# Side-chain swaps in a minibinder against a Vibrio DUF2787 protein

The binder covers a surface formed mainly by β-strands, with a helix alongside, on a DUF2787 domain-containing protein from Vibrio. This surface mixes nonpolar side chains with polar and charged ones. The starting design, a 63-residue minibinder, meets it with its second and third helices.

Target sequence: MGSQLVTDKTVSLCFDESNVTVDLSCVPMAIFDLEISDGKRKRYLNLMFTVQTPTHLTQHVIDSQPRIETVLACHFYRHLKSYINYPPHLFYMEEILFHVSQSLYDLQVQWVDLKYIDINKSALMKNNR

Starting binder: GIDVEKFIERMKREAEEAGNSEEVYERLKEAIPVYKQIADPEERKKLRDAKYEVLKIAWRKSQ

Computed backbone of the complex, before any changes:
Amino acid sequence: MGSQLVTDKTVSLCFDESNVTVDLSCVPMAIFDLEISDGKRKRYLNLMFTVQTPTHLTQHVIDSQPRIETVLACHFYRHLKSYINYPPHLFYMEEILFHVSQSLYDLQVQWVDLKYIDINKSALMKNNR
Amino acid sequence: GIDVEKFIERMKREAEEAGNSEEVYERLKEAIPVYKQIADPEERKKLRDAKYEVLKIAWRKSQ
Repeated sequence: MGSQLVTDKTVSLCFDESNVTVDLSCVPMAIFDLEISDGKRKRYLNLMFTVQTPTHLTQHVIDSQPRIETVLACHFYRHLKSYINYPPHLFYMEEILFHVSQSLYDLQVQWVDLKYIDINKSALMKNNR
Repeated sequence: GIDVEKFIERMKREAEEAGNSEEVYERLKEAIPVYKQIADPEERKKLRDAKYEVLKIAWRKSQ
């Protein structure tokens, strides 16, 4: 019921005990070289995306990128086999970013928009160069 | 090899001069190959910190 009310980025309605609208803002995120590894193979994920959160939380969200990176790393570690063989532009990546970001409940993420993704094999100093 | 401080200064300047947030994203994409070439953890941290500054610029330009 309540979560269905976020249909655009300008207004959100809550069915709490008051009829207040929540002002929302988009916060840009970028993650460089997020490691995905099965102990033998390594991939390095580069992501740029935006998260939509209540405006009063945007500074907190901007400051939380290290936490988001950590939770994403844990997610990919736990689900490695699902991801190491899939290309970086999988239509699921936006949903994964949303799900993982939402698990940090203090950020109140309403939406994620993926802007850029690539996965590559090269670490700076590694195999195949 | 790579002058990280000079790259950071250029990246921040170009981000400030950008006409919109999408142009700032393009400047950030250019940092990815530079970041991969930096072996020194301290210099990697400098570029990572600069990334956060540039993200704030993108945010200001998207409002």

All structures and binding effects described here are computed predictions, and none is a measurement. Each mutant is made from, and compared with, the best design so far, called the baseline.

## 1. W59R

Binder Trp59, in helix 3, rests against target Pro28, Thr58 and Ile62. For binding, W59R is predicted to be strongly detrimental. The mutant cannot be placed reliably on the target, which suggests that, in this background, arginine cannot replace the packing of the broad indole ring.

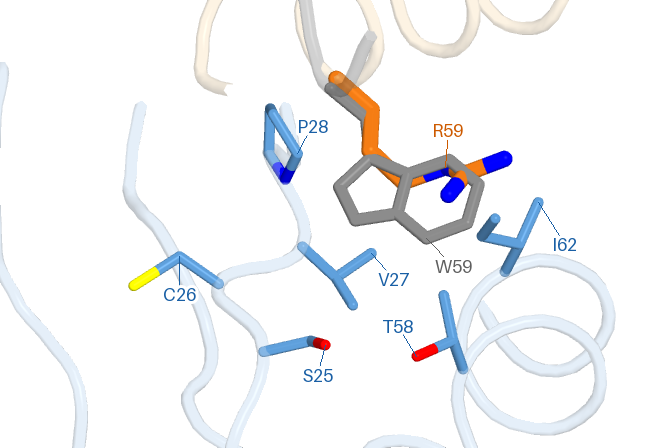
W59R near target Pro28, Thr58 and Ile62, with the old side chain in gray, the new one in orange and target residues in blue. The close-ups each come from a single predicted structure, whose polar contacts are dashed; the discussion ignores those that don't recur across predictions.

## 2. Y25F

Binder Tyr25, in helix 2, contacts target Pro28 and Lys115. With Y25F in place, the binder is expected to bind better, and this mutant becomes the baseline. Phe25 lies against target Pro28, Met48 and Thr50. Losing the hydroxyl probably lets the ring settle into this largely nonpolar patch.

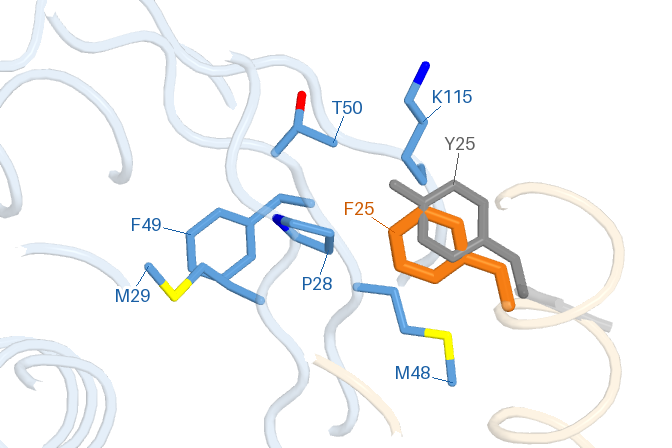
Y25F beside target Pro28, Met48, Thr50 and Lys115.

## 3. K51Y

Binder Lys51, in helix 3, touches target Ala30 and Phe32, hydrogen-bonds to the Ala30 backbone and forms a salt bridge with Glu69. The K51Y mutant is a weaker predicted binder than the baseline. Tyr51 retains only Phe32, and the binder shifts so that its Tyr52 reaches target Phe32 while its Ala31 and Tyr35 leave it. The lost polar contacts and the ring's bulk may both contribute.

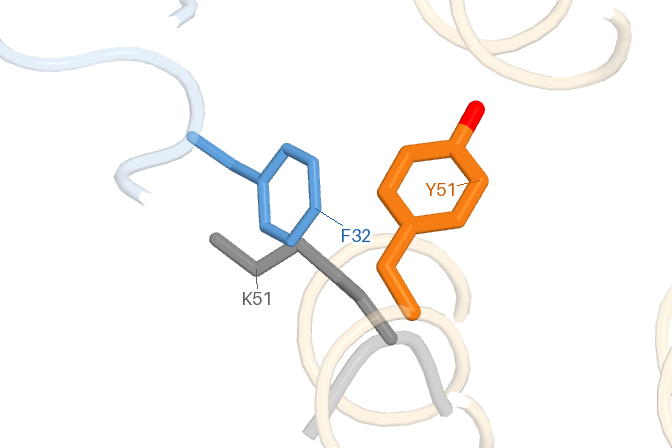
K51Y beside target Phe32, with the old binder overlaid on the new pose.

## 4. Y52V

Binder Tyr52, in helix 3, lies against target Gln65, Pro66 and Glu69, hydrogen-bonding to the last. Y52V is computed to harm binding severely. No dependable bound arrangement emerges. Valine is probably too short to reach the target helix, and its side chain cannot form hydrogen bonds.

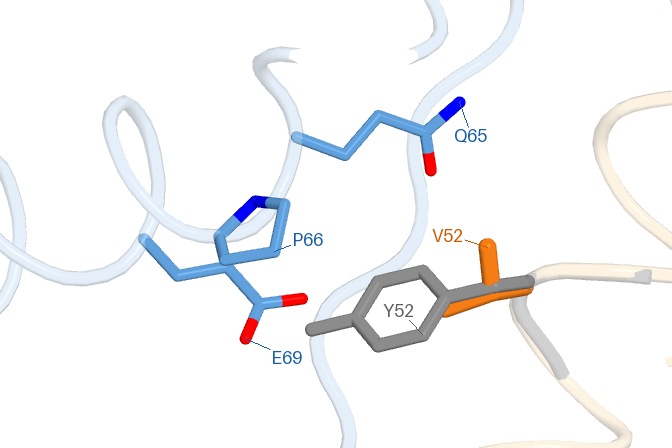
Y52V overlaid on the earlier pose, with target Gln65, Pro66 and Glu69.

## 5. L28E

Binder Leu28, in helix 2, contacts target Met48. With L28E, the binder is expected to bind far worse. Its position on the target becomes uncertain, plausibly because burying a carboxylate against methionine is costly.

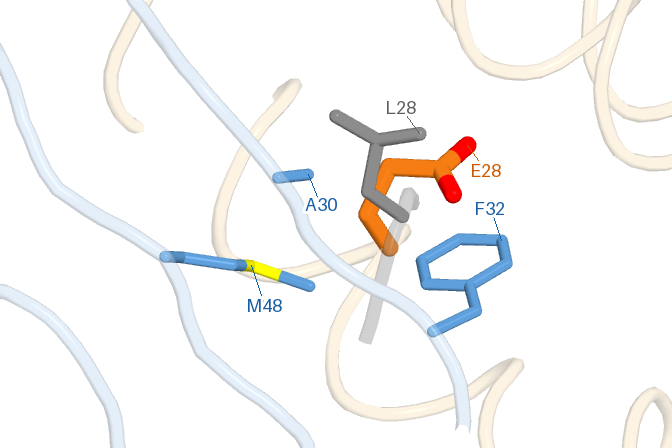
L28E overlaid on the earlier pose, with target Ala30, Phe32 and Met48.

## 6. Y35K

Binder Tyr35, in helix 2, leans on target Phe32 and Asp33. The Y35K mutant is modelled as a much weaker binder than the baseline. Lys35 touches both residues and adds a hydrogen bond to the Phe32 backbone, so the contacts do not explain the loss.

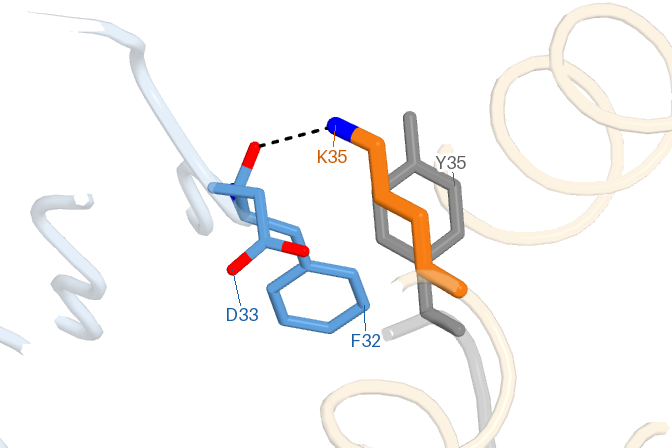
Y35K beside target Phe32 and Asp33.

## 7. Y35Q and Y52N

Binder Tyr35 meets target Phe32 and Asp33, while binder Tyr52 meets target Gln65, Pro66 and Glu69. Together, Y35Q and Y52N are predicted to be highly detrimental. Neither amide holds a steady contact, and the binder shifts, losing the hydrogen bond from its Lys51 to target Ala30. The smaller side chains probably cannot cover the same surface, although their separate effects are unresolved.

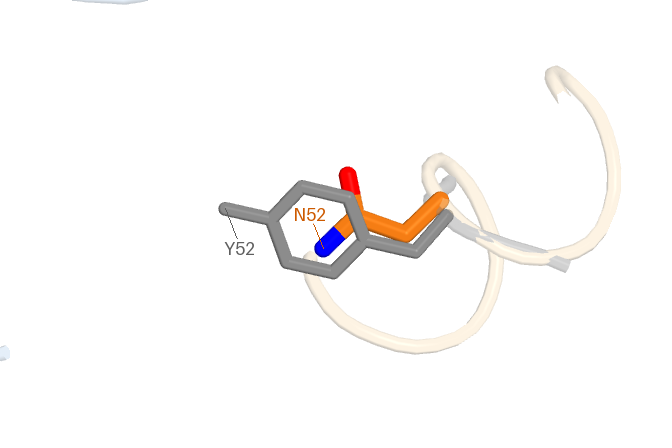
Y52N with the old binder overlaid on the new pose and no target residue close enough to draw.

## 8. F25Y and A39L

Binder Phe25 contacts target Pro28, Met48 and Thr50, whereas Ala39, in a binder loop, has no steady partner. With F25Y and A39L in place, predicted binding is far worse. Tyr25 keeps only Pro28, and Leu39 gains no lasting contact. Restoring the hydroxyl likely undoes the earlier gain, but A39L may add a cost of its own.

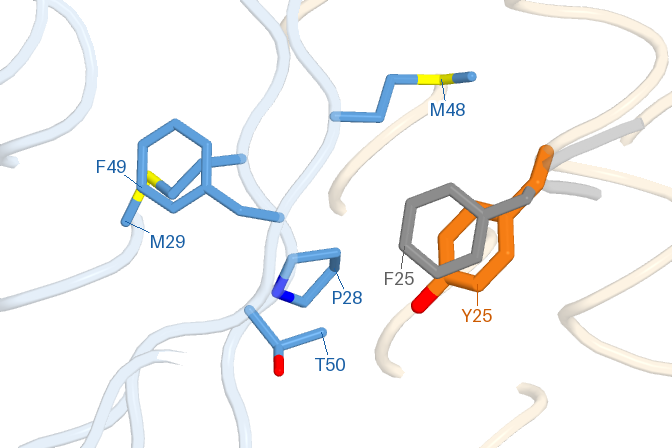
F25Y near target Pro28, Met48 and Thr50.

## 9. E22D

Binder Glu22, in helix 2, pairs with target Lys115 in the starting design but has no steady contact in the baseline. The E22D mutant is a stronger predicted binder and becomes the baseline, retaining Y25F. Asp22 forms a salt bridge with Lys115, perhaps because the shorter side chain holds its charge in a better position.

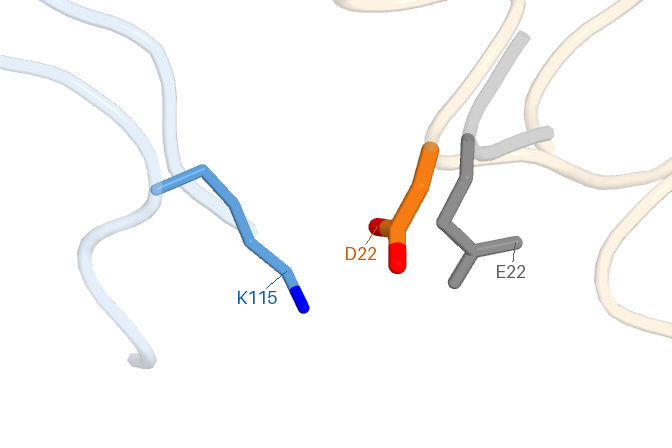
E22D beside target Lys115.

## 10. L28F and K51L

Binder Leu28 now touches target Phe32 and Met48, and binder Lys51 engages target Ala30, Phe32 and Glu69. The computed effect of L28F with K51L is strongly unfavorable. The mutant has no well-defined placement on the target. Crowding by phenylalanine or loss of the lysine's polar contacts could contribute, but neither swap is tested alone.

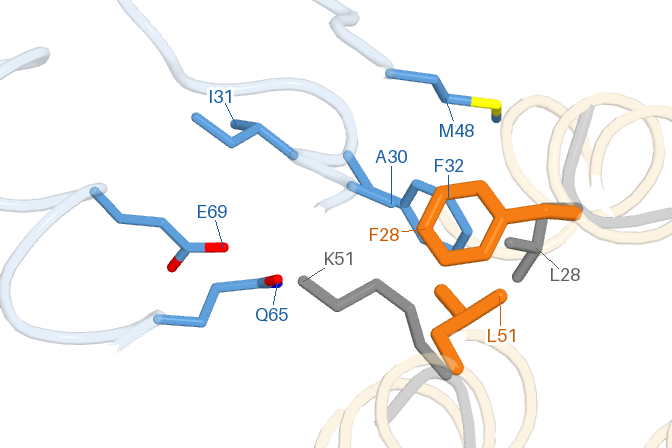
K51L and L28F overlaid on the earlier pose, with target Ala30, Phe32, Met48 and Glu69.

## 11. F25M and L55Q

Binder Phe25 contacts target Pro28, Met48, Thr50 and Lys115, and binder Leu55, in helix 3, covers target Pro28, Met29 and Ala30. Carrying F25M and L55Q, the binder is expected to bind much less well. Met25 keeps only Pro28 and Met48. Gln55 hydrogen-bonds to target Gln65 and the Pro28 and Ala30 backbones, while binder Lys51 loses its salt bridge. The new hydrogen bonds apparently do not make up for these losses and for putting an amide on a nonpolar patch.

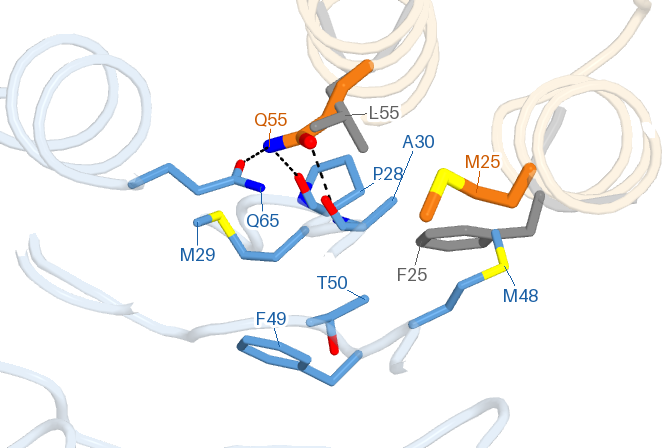
L55Q and F25M near target Pro28, Met29, Ala30, Met48 and Gln65.

## 12. K51M and W59R

Binder Lys51 engages target Ala30, Phe32 and Glu69. Binder Trp59 now hydrogen-bonds to target Ser25 and touches Val27, Pro28 and Thr58. The mutant with K51M and W59R is a stronger predicted binder, and both swaps enter the baseline.

The binder shifts, with Met51 against target Phe32. Arg59 contacts target Pro28 and Ile62 and hydrogen-bonds to the Pro28 backbone. Binder Ile32 gains target Met48 and Tyr116, and binder Tyr35 trades its contact with target Phe32 for a hydrogen bond to Asp33. Since W59R alone fares badly in the starting design, its effect appears to depend on context. Met51 may permit a pose that suits arginine, but Y25F and E22D are also present.

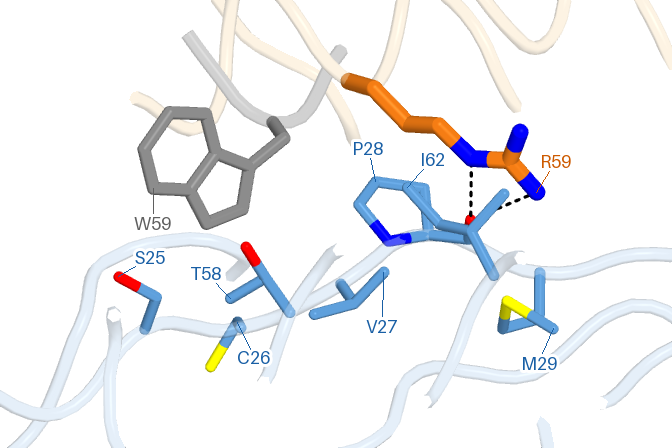
W59R near target Ser25, Pro28, Thr58 and Ile62.

## 13. E30M

Binder Glu30, in helix 2, makes no lasting target contact. For binding, E30M is predicted to be roughly neutral, and the baseline stands. Met30 also lacks a steady partner, consistent with a position outside the interface.

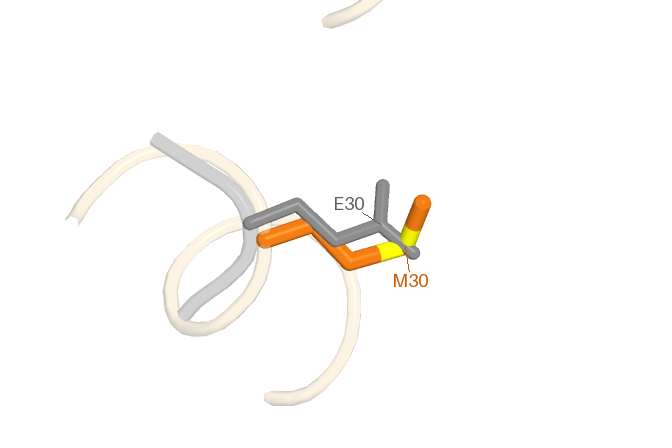
E30M, with no target residue close enough to draw.

## 14. A58Y and K61Y

In helix 3, binder Ala58 sits against target Pro28, while binder Lys61 has no steady contact. With A58Y and K61Y in place, modelled binding is far worse. Tyr58 still touches Pro28, and Tyr61 finds no lasting partner. Binder Ile32, Arg44 and Ser62 lose their contacts with target Met48, Asp33 and Cys26, respectively. A large ring at position 58 may wedge the surfaces apart, though K61Y could share responsibility.

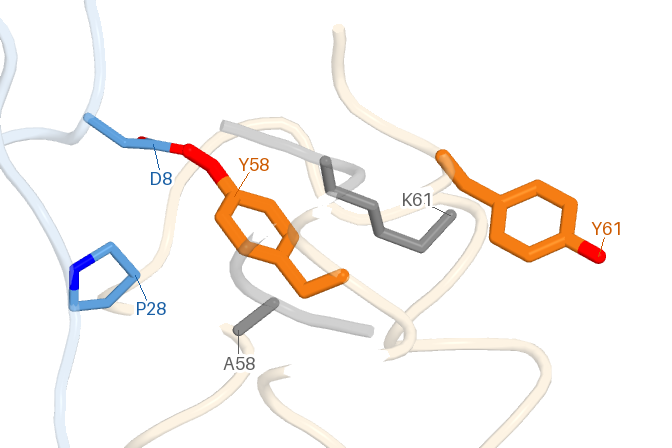
A58Y and K61Y with target Asp8 and Pro28.

## 15. I32Y and Y52S

Binder Ile32, in helix 2, contacts target Asn46, Met48 and Tyr116. Binder Tyr52 now lies on target Phe32 and hydrogen-bonds to its backbone. The mutant with I32Y and Y52S is a much weaker predicted binder. Tyr32 keeps the old partners and adds target Phe32 and a hydrogen bond to the Ile31 backbone, whereas Ser52 only grazes Phe32. Loss of Tyr52 is a plausible cause, given the earlier swaps there, but I32Y cannot be judged separately.

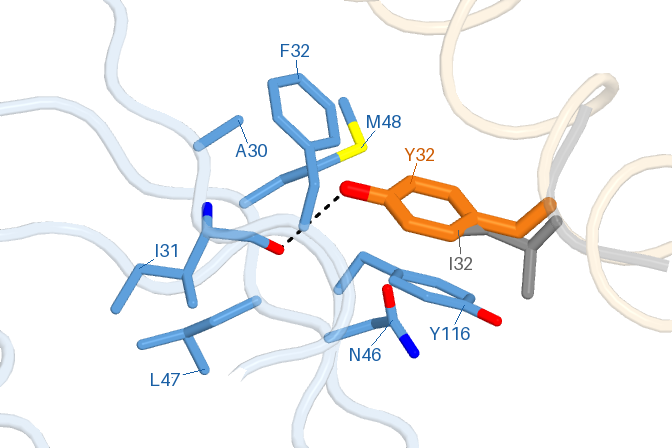
I32Y near target Ile31, Phe32, Asn46, Met48 and Tyr116.

## 16. L28I

Binder Leu28 rests on target Phe32 and Met48. L28I is predicted to be strongly detrimental to binding. Ile28 keeps both partners, but binder Ile32 loses target Asn46, and binder Arg48 loses its hydrogen bond to the target Phe32 backbone. Branching closer to the backbone may disturb the helix or its seating, although the contacts only partly explain so large an effect.

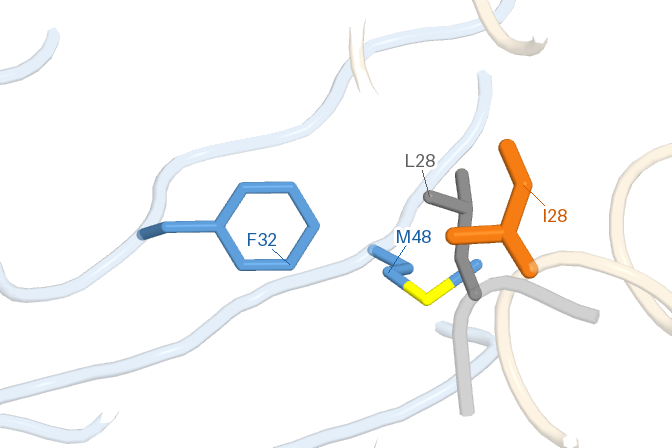
L28I beside target Phe32 and Met48.

## The final design and what the target favors

The best design is mutant 12, which carries E22D, Y25F, K51M and W59R. It is predicted to bind far better than the starting design, and its interface is modelled with confidence.

Final binder: GIDVEKFIERMKREAEEAGNSDEVFERLKEAIPVYKQIADPEERKKLRDAMYEVLKIARRKSQ

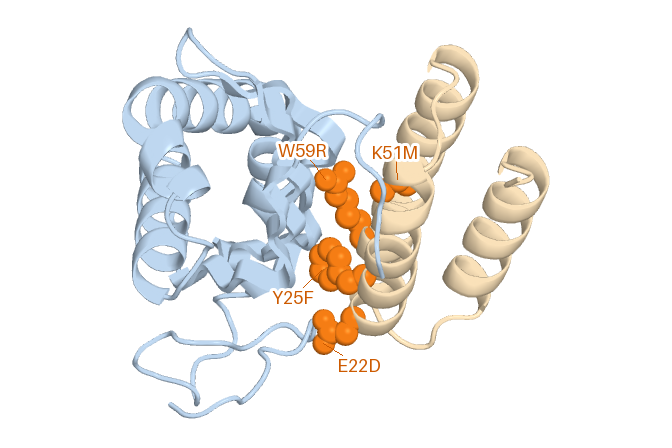
The final complex, with the target in pale blue, the binder in pale orange and side chains that differ from the start as orange spheres.

The predictions favor a closely fitted nonpolar center over target Pro28, Ala30, Phe32 and Met48. The binder supplies it with phenylalanine at 25, leucine at 28 and 55, isoleucine at 32 and a small alanine at 58. Binder Tyr52 offers both a ring and a hydrogen bond to target Phe32. Binder Met51 and Arg59 are supported only as a pair, alongside Asp22 and Phe25.

Around this center, the models favor complementary polar groups, most clearly binder Asp22 opposite target Lys115. Binder Tyr35 and Arg44 engage target Asp33, and binder Lys36 pairs with target Asp118, although positions 36 and 44 are untested.

The predictions argue against charge or β-branching at binder position 28, lysine at 35 and small side chains at 52. Paired swaps also suggest avoiding aromatic bulk at 28 or 58 and a polar amide at 55. Extra hydrogen bonds alone do not ensure better predicted binding on this surface.